The starting design was an antibody Fv that sat across two helical stretches of the bacterial UPF0349 protein AUC31_04210, on a surface rich in glutamate and lysine.

Target: MNPIIEFCMSNLANGSEESFAKLEQDPNLDVLEYGCLSYCSQCAESLFALVNGEIVEADTPEELTKKIYEFIEENPLF

Starting design: VH: QITLKESGPTLVKPTQTLTLTCTVSGFSLTDYDVNWIRQPPGKALEWLGVIYGFGGTRYNAAFMSRLTITKDNSKNQVVLTMNNMDPVDTATYYCARYNYGGGEFMFDYWGQGTLVTVSS VL: DIQMTQSPSSLSASVGDRVTITCKASQDISSWLAWYQQKPGKAPKLLIYDASNRATGVPDRFSGSGYGTDFTFTISSLQPEDIATYFCQQDFSTPYTFGQGTKLEIK

This is the structural model for those sequences.
Amino acid sequence: MNPIIEFCMSNLANGSEESFAKLEQDPNLDVLEYGCLSYCSQCAESLFALVNGEIVEADTPEELTKKIYEFIEENPLF
Amino acid sequence: QITLKESGPTLVKPTQTLTLTCTVSGFSLTDYDVNWIRQPPGKALEWLGVIYGFGGTRYNAAFMSRLTITKDNSKNQVVLTMNNMDPVDTATYYCARYNYGGGEFMFDYWGQGTLVTVSS
Amino acid sequence: DIQMTQSPSSLSASVGDRVTITCKASQDISSWLAWYQQKPGKAPKLLIYDASNRATGVPDRFSGSGYGTDFTFTISSLQPEDIATYFCQQDFSTPYTFGQGTKLEIK
């Protein structure tokens, strides 16, 4: 079962789009976008995504992508 | 074919401002991060900073008071500006592309480098 | 900043020898470590990323291992064209930092 990575469309516009595009290249990930993920304060302050429902955030898209892969490795679905 | 090439002056006097241009080919600057890295003669490489595909920057704190990285995506150019040059800044300056697509993280392409000498 | 301590600073080996170089990070960097080859007057060439993955086109004789703070780079059978300086680099966090290098010579 693939890890699910969820992005907020407002956060994509703020800079996480680069991370989204890079993660989409990985066929072992299910990368989805939504209009709102109910994280409006994080959306204004950092780049973020949800990894299997858990928030991961960073200041740059490269950092966000690294943290997402680290989270997956530390929290395997099995 | 992916290439990066540094250009600019090779001799700079102390206190002057260095401007180097990295011209890229074979990829879009909106898709990849470009970093500046230097190597003083006989010494380890030093990371200076990065400009991201989205346009943000991050600088090494040791240099951030005198360092600016900008880009023009349509011209395929990334520009390093470093103020108040000193002889200790003599180094070979590289631009390099950082890849993180597909979960692979590395500097996959480097320019040939340009030696900048800071001397009277 | 994360300090990268590399050893040895130089070594001399014969063609066919196994060569081992180590790199120690001042903090846990997981597997975020790369190894480079650099020949005089040339840009660094990536050999290993993510501690153990060979970059495209890199011969099987080059390998890397390690996790956390202690990393090892190995050339299984040294070839004449492997004369170069080798160095590690962490890309766990900015500022990215580099080892001072190991100068490899053929005796």

Every structure and effect described here was predicted, and none was measured. Numbering is sequential along each chain. Binder residues are marked heavy or light, and unmarked residues belong to the target.

Heavy Y98, heavy F105, light W32 and light D91 surrounded K66. Heavy Y100 reached between the helices, while CDR-H2 lay against E18, T60, P61 and E62. Each round was compared with the reference, the best design up to that point.

Round 1 introduced heavy Y100I/G103R in CDR-H3. The tyrosine had hydrogen-bonded to E18 and touched K22, P61, E62 and T65; the glycine had grazed Y69. Computed binding went up, and the variant became the reference. The isoleucine touched only K22, but the arginine formed a salt bridge with E73. The pose shifted, losing backbone hydrogen bonds to E18 and K22 while light S30 bonded to E70 and light D91 paired its charge with K66. The new salt bridges may have outweighed the losses, though neither swap was tested alone.

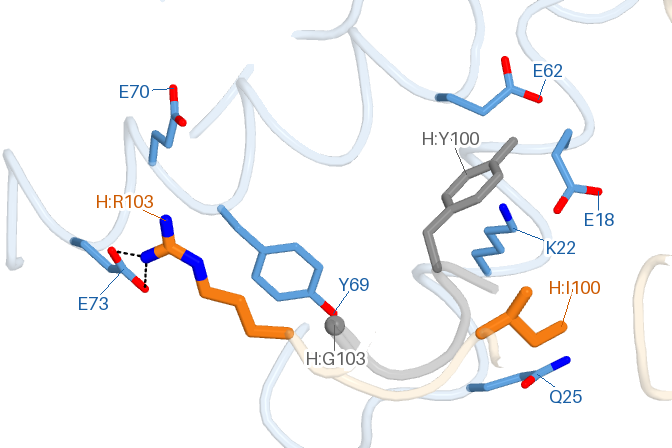
Heavy Y100I/G103R near K22 and E73, with old side chains gray, new ones orange and target residues blue. Dashes in these pictures mark polar contacts in a single prediction; the text counts only contacts that most of the models share.

Round 2 tried heavy F54H/R58K in CDR-H2, where the phenylalanine rested on E17 and E18 and the arginine on T60 and P61. The result was a far poorer predicted binder. It could not be placed reliably, so its contacts offered no explanation.

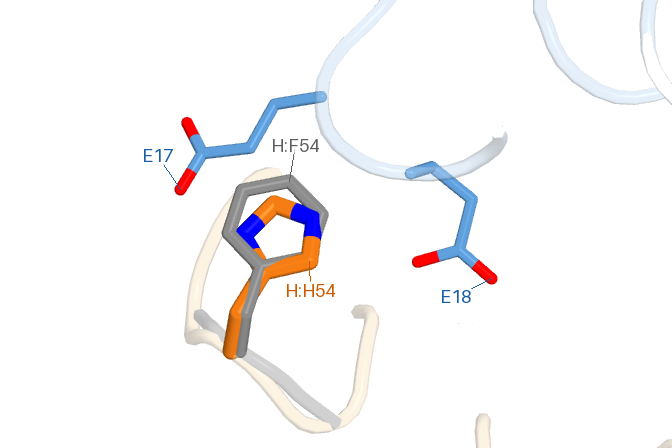
Heavy F54H near E17 and E18, overlaid on the reference pose.

In round 3, heavy Y98R/light S93F replaced a tyrosine hydrogen-bonded to K66 and a serine bonded to T60 and E63. Predicted binding was weaker, with no dependable pose. Arginine may have repelled K66, and phenylalanine had no hydroxyl to take over the serine's bonds.

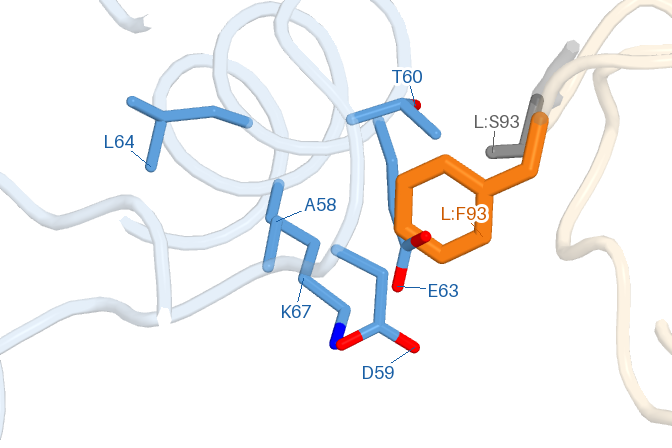
Light S93F near T60 and E63, overlaid on the reference pose.

Round 4 made one swap in CDR-L3, light F92L, removing a ring that lay against E63 and K67. This design was superior by the score and was carried forward. Leucine kept the E63 contact and heavy R103 settled against Y69, although light S93 lost its bond to E63. A smaller hydrophobic side chain apparently fitted more comfortably.

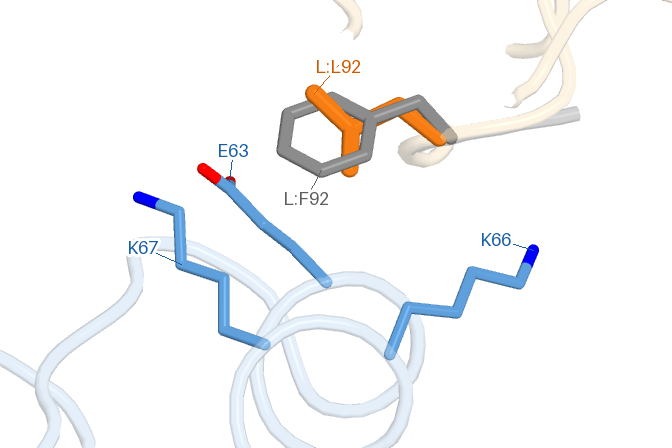
Light F92L beside E63, K66 and K67.

Round 5 combined heavy F54S/I100Y. The phenylalanine had touched E17 and E18, and the isoleucine K22. Predicted binding was stronger, and both swaps entered the reference. Serine hydrogen-bonded to E18, and the restored tyrosine reached K22 and T65. Light Y96 also bonded to K66, and heavy D33 was no longer close to the like-charged E18. A hydroxyl plausibly suited glutamate better than a nonpolar ring did, but either swap could have supplied the gain.

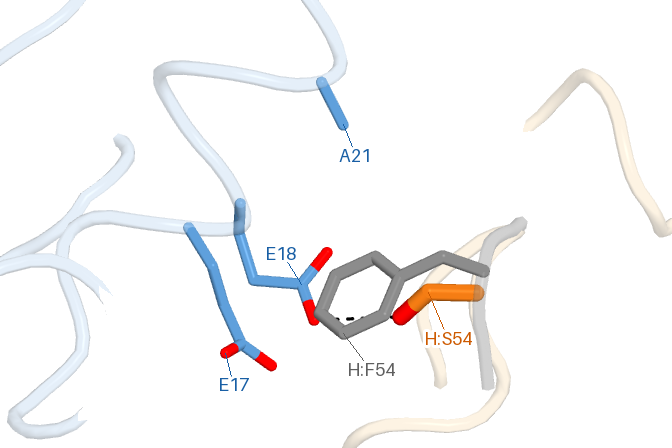
Heavy F54S beside E17, E18 and A21.

Heavy V50D/Y100E, in round 6, changed a valine that skimmed E62 and the tyrosine lying on K22 and T65. Computed binding went down sharply, and the pose was uncertain. Placing acids near E62 probably caused repulsion, on top of the lost ring packing.

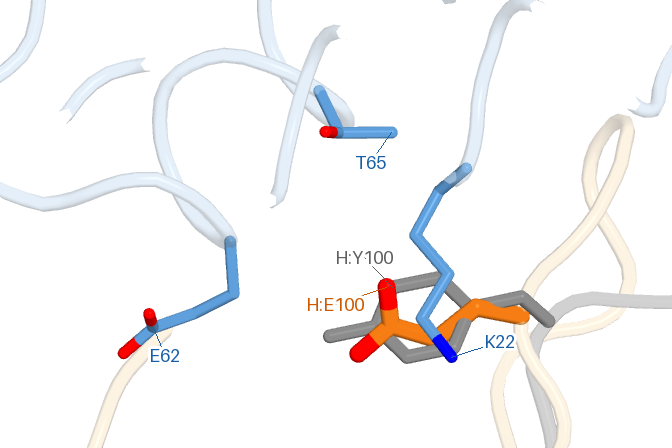
Heavy Y100E among K22, E62 and T65.

Round 7 tested heavy Y52R/light L92F. The tyrosine had packed against E18 and E62 and hydrogen-bonded to the latter; the leucine had touched E63. The variant was far inferior by the score and had no trustworthy placement. Earlier designs had docked with light F92, which cast more suspicion on the heavy swap.

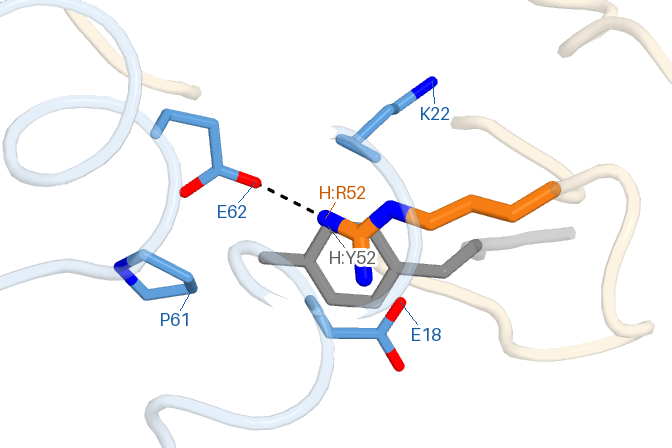
Heavy Y52R near E18, P61 and E62.

Round 8 turned to CDR-L1 with light W32Q, where tryptophan leaned on K66 and hydrogen-bonded to E70. This gave a poorer predicted binder. Glutamine still touched K66 but lost the E70 bond, while light Y67 gained one. The broad, rigid indole probably served both target residues better than a flexible amide could.

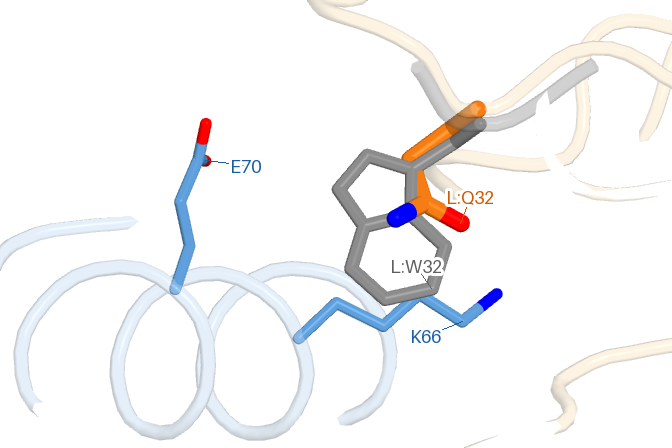
Light W32Q beside K66 and E70.

In round 9, heavy Y52I alone replaced the tyrosine spanning E18 and E62. Predicted binding was much weaker, and no reliable pose emerged. Hydrophobic bulk was seemingly not enough, suggesting a need for the flat ring, its hydroxyl or both.

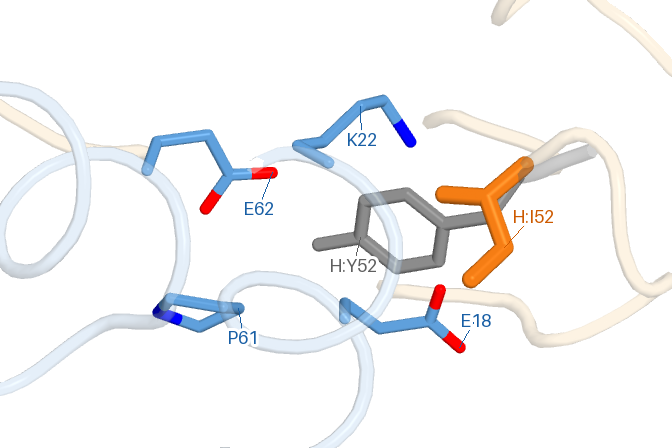
Heavy Y52I near E18 and E62, overlaid on the reference pose.

Round 10 paired heavy G102D/light D91A. The glycine had no lasting contact, whereas the aspartate held K66 through a salt bridge and a backbone hydrogen bond. Computed binding fell steeply. Alanine kept only the backbone bond, and the new aspartate merely brushed Y69. Light T94 and light Y96 lost hydrogen bonds, though the light L92 backbone gained one. Depriving K66 of its counter-charge was a likely cause, but adding an acid near an acidic helix could also have hurt.

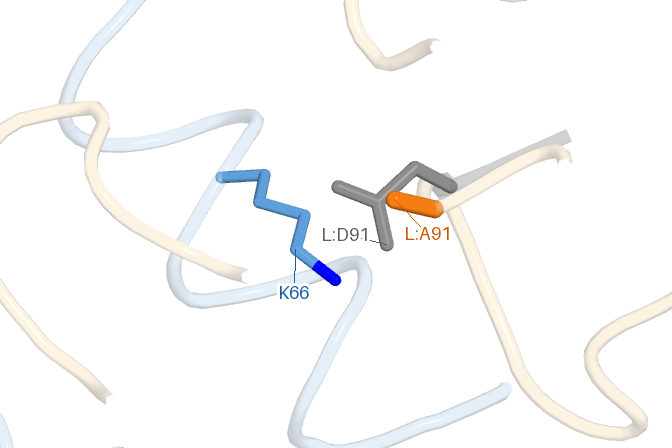
Light D91A beside K66.

Round 11 applied light S30K to a serine hydrogen-bonded to E70. The design was inferior by the score, even though lysine lay against E70 and formed a salt bridge with it. The contacts did not explain this. In general, an exposed ion pair may not repay the cost of immobilizing a long side chain and displacing its water.

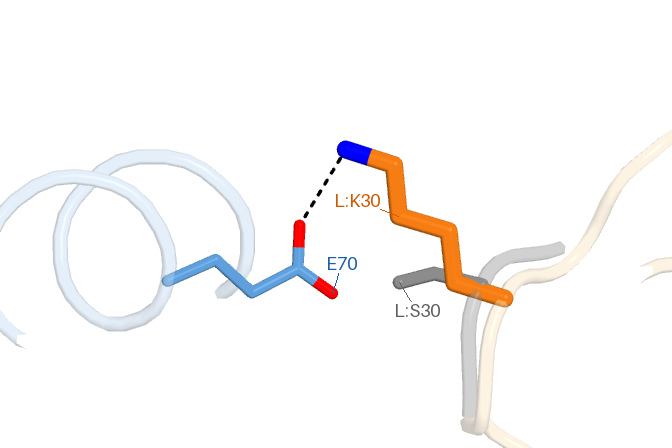
Light S30K beside E70.

In round 12, heavy R103M/light L92N replaced the arginine paired with E73 and the leucine resting on E63. A much poorer predicted binder resulted. Methionine lay on Y69 with no salt bridge, and asparagine scarcely reached E63 and K66. Neighboring contacts with T60, P61 and E62 also disappeared. Both swaps may have contributed.

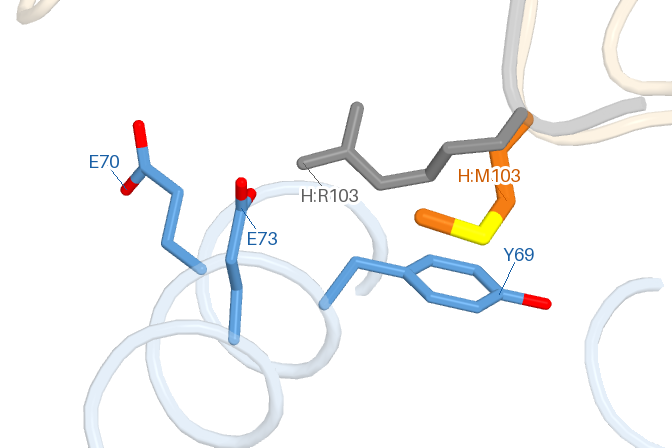
Heavy R103M near Y69, E70 and E73.

Round 13 changed that same leucine on E63 by itself, as light L92D. Predicted binding was far weaker. Aspartate made only glancing contact with E63 and K66. As in the previous round, heavy R58, light S93 and light T94 lost contacts, and new packing elsewhere did not compensate. Repulsion from E63 was plausible, but the similar pattern with neutral asparagine suggested that nonpolar packing here helped seat the loop.

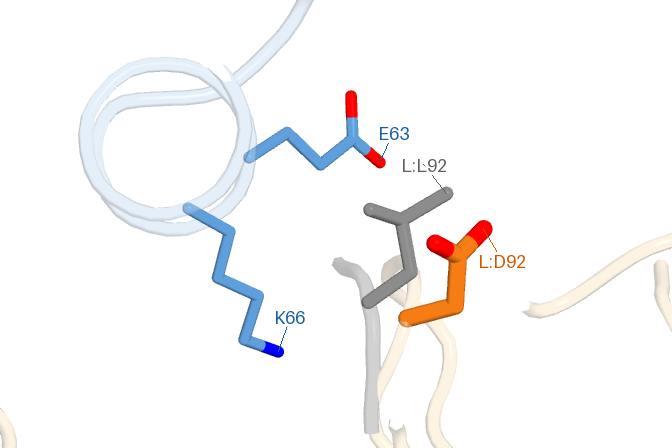
Light L92D beside E63 and K66.

Round 14 tried heavy Y100H at the ring touching K22 and T65. Computed binding was essentially unchanged, so the reference kept tyrosine. Histidine stayed on K22 and hydrogen-bonded to Q25, perhaps offsetting the loss of the T65 contact and of the bond from light Y96 to K66.

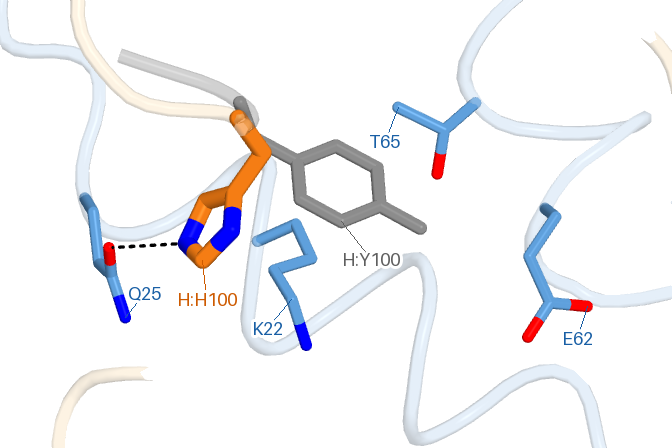
Heavy Y100H among K22, Q25 and T65.

Light T94H, in round 15, replaced a threonine that both packed against E62 and hydrogen-bonded to it. By the score, this variant was greatly inferior. Histidine lay on T60 instead, light S93 lost its bond there, and heavy D33 came close to the like-charged E62. The site probably favored a short side chain bearing a hydroxyl.

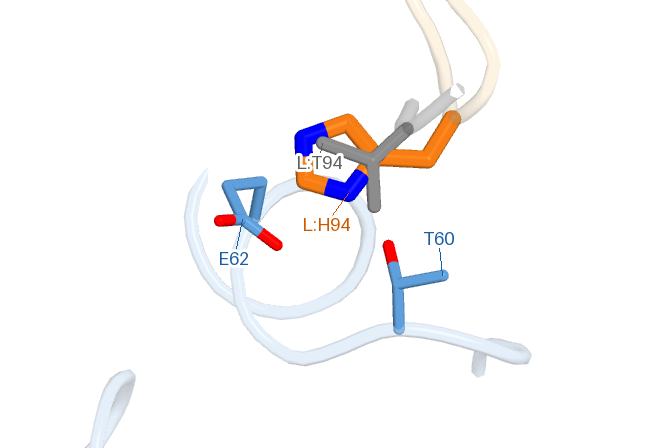
Light T94H beside T60 and E62.

Round 16 combined heavy S54R/light T94L, at residues hydrogen-bonded to E18 and E62, respectively. Computed binding dropped a long way. Arginine stretched along E17 and E18 with a backbone bond to the latter, and leucine touched T60 and E62 without bonding. Heavy D33 again approached E18, and light L92 and light S93 lost contacts. This fitted a preference for small hydroxyl residues, although the two effects could not be separated.

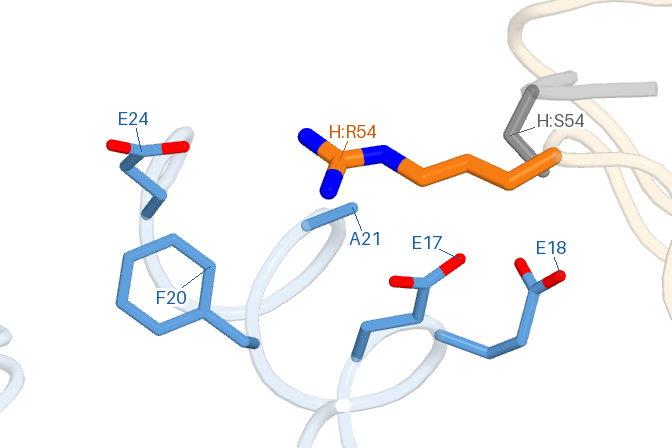
Heavy S54R near E17, E18 and A21.

In round 17, heavy Y52K/light L92F altered the tyrosine on E18 and E62 and the leucine on E63. Predicted binding was much weaker, with no convincing pose. Like arginine before it, lysine apparently could not stand in for the tyrosine despite the nearby acids, though both were tested only alongside the light swap.

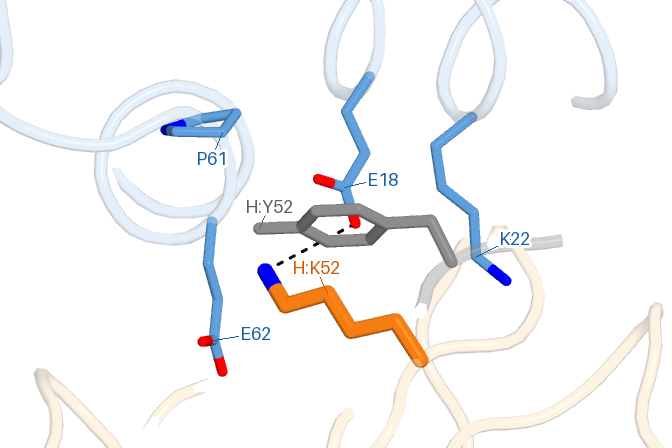
Heavy Y52K near E18, P61 and E62.

Round 18 made heavy G56R, at a CDR-H2 glycine in faint contact with E18. It yielded a poorer predicted binder. Arginine formed a salt bridge with E17 and bonded to the A13 backbone, while light Y96 lost its bond to K66. The contacts gave no clear reason; the loop may have depended on glycine's flexibility.

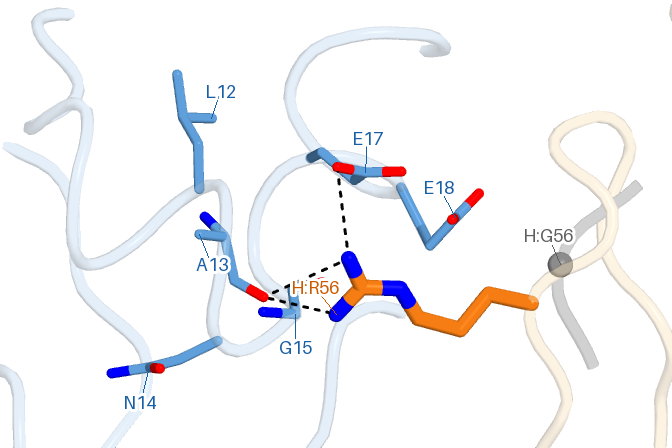
Heavy G56R near A13, E17 and E18.

The best design overall was the reference from round 5, which differed from the start by heavy F54S/G103R and light F92L. It was a far better predicted binder than the starting design, with an interface modelled at moderate confidence.

Final design: VH: QITLKESGPTLVKPTQTLTLTCTVSGFSLTDYDVNWIRQPPGKALEWLGVIYGSGGTRYNAAFMSRLTITKDNSKNQVVLTMNNMDPVDTATYYCARYNYGGREFMFDYWGQGTLVTVSS VL: DIQMTQSPSSLSASVGDRVTITCKASQDISSWLAWYQQKPGKAPKLLIYDASNRATGVPDRFSGSGYGTDFTFTISSLQPEDIATYFCQQDLSTPYTFGQGTKLEIK

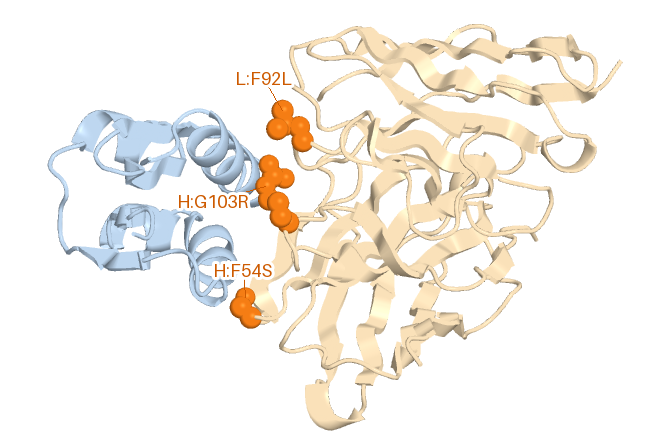
The final complex, with the target pale blue, the binder pale orange and side chains that differ from the start as orange spheres.

For this target, the predictions favored enclosing K66 with aromatic side chains at heavy Y98, heavy F105 and light W32, plus an acid at light D91. They favored meeting the glutamates mostly with neutral hydrogen-bond donors: heavy Y52 and light T94 at E62, heavy S54 at E18, and light S30 and light W32 at E70. Light position 92 did best with a medium-sized hydrophobic residue against E63, while heavy position 100 accepted tyrosine or histidine against K22. The best design also had heavy R58 on T60 and P61 and heavy R103 paired with E73, though neither was tested in isolation.

The predictions argued against replacing heavy Y52, enlarging light T94, making light L92 polar or adding acids near E62 and E63. They also discouraged adding positive charge simply because a glutamate was nearby: light S30K and heavy G56R each made a salt bridge, and each lowered computed binding.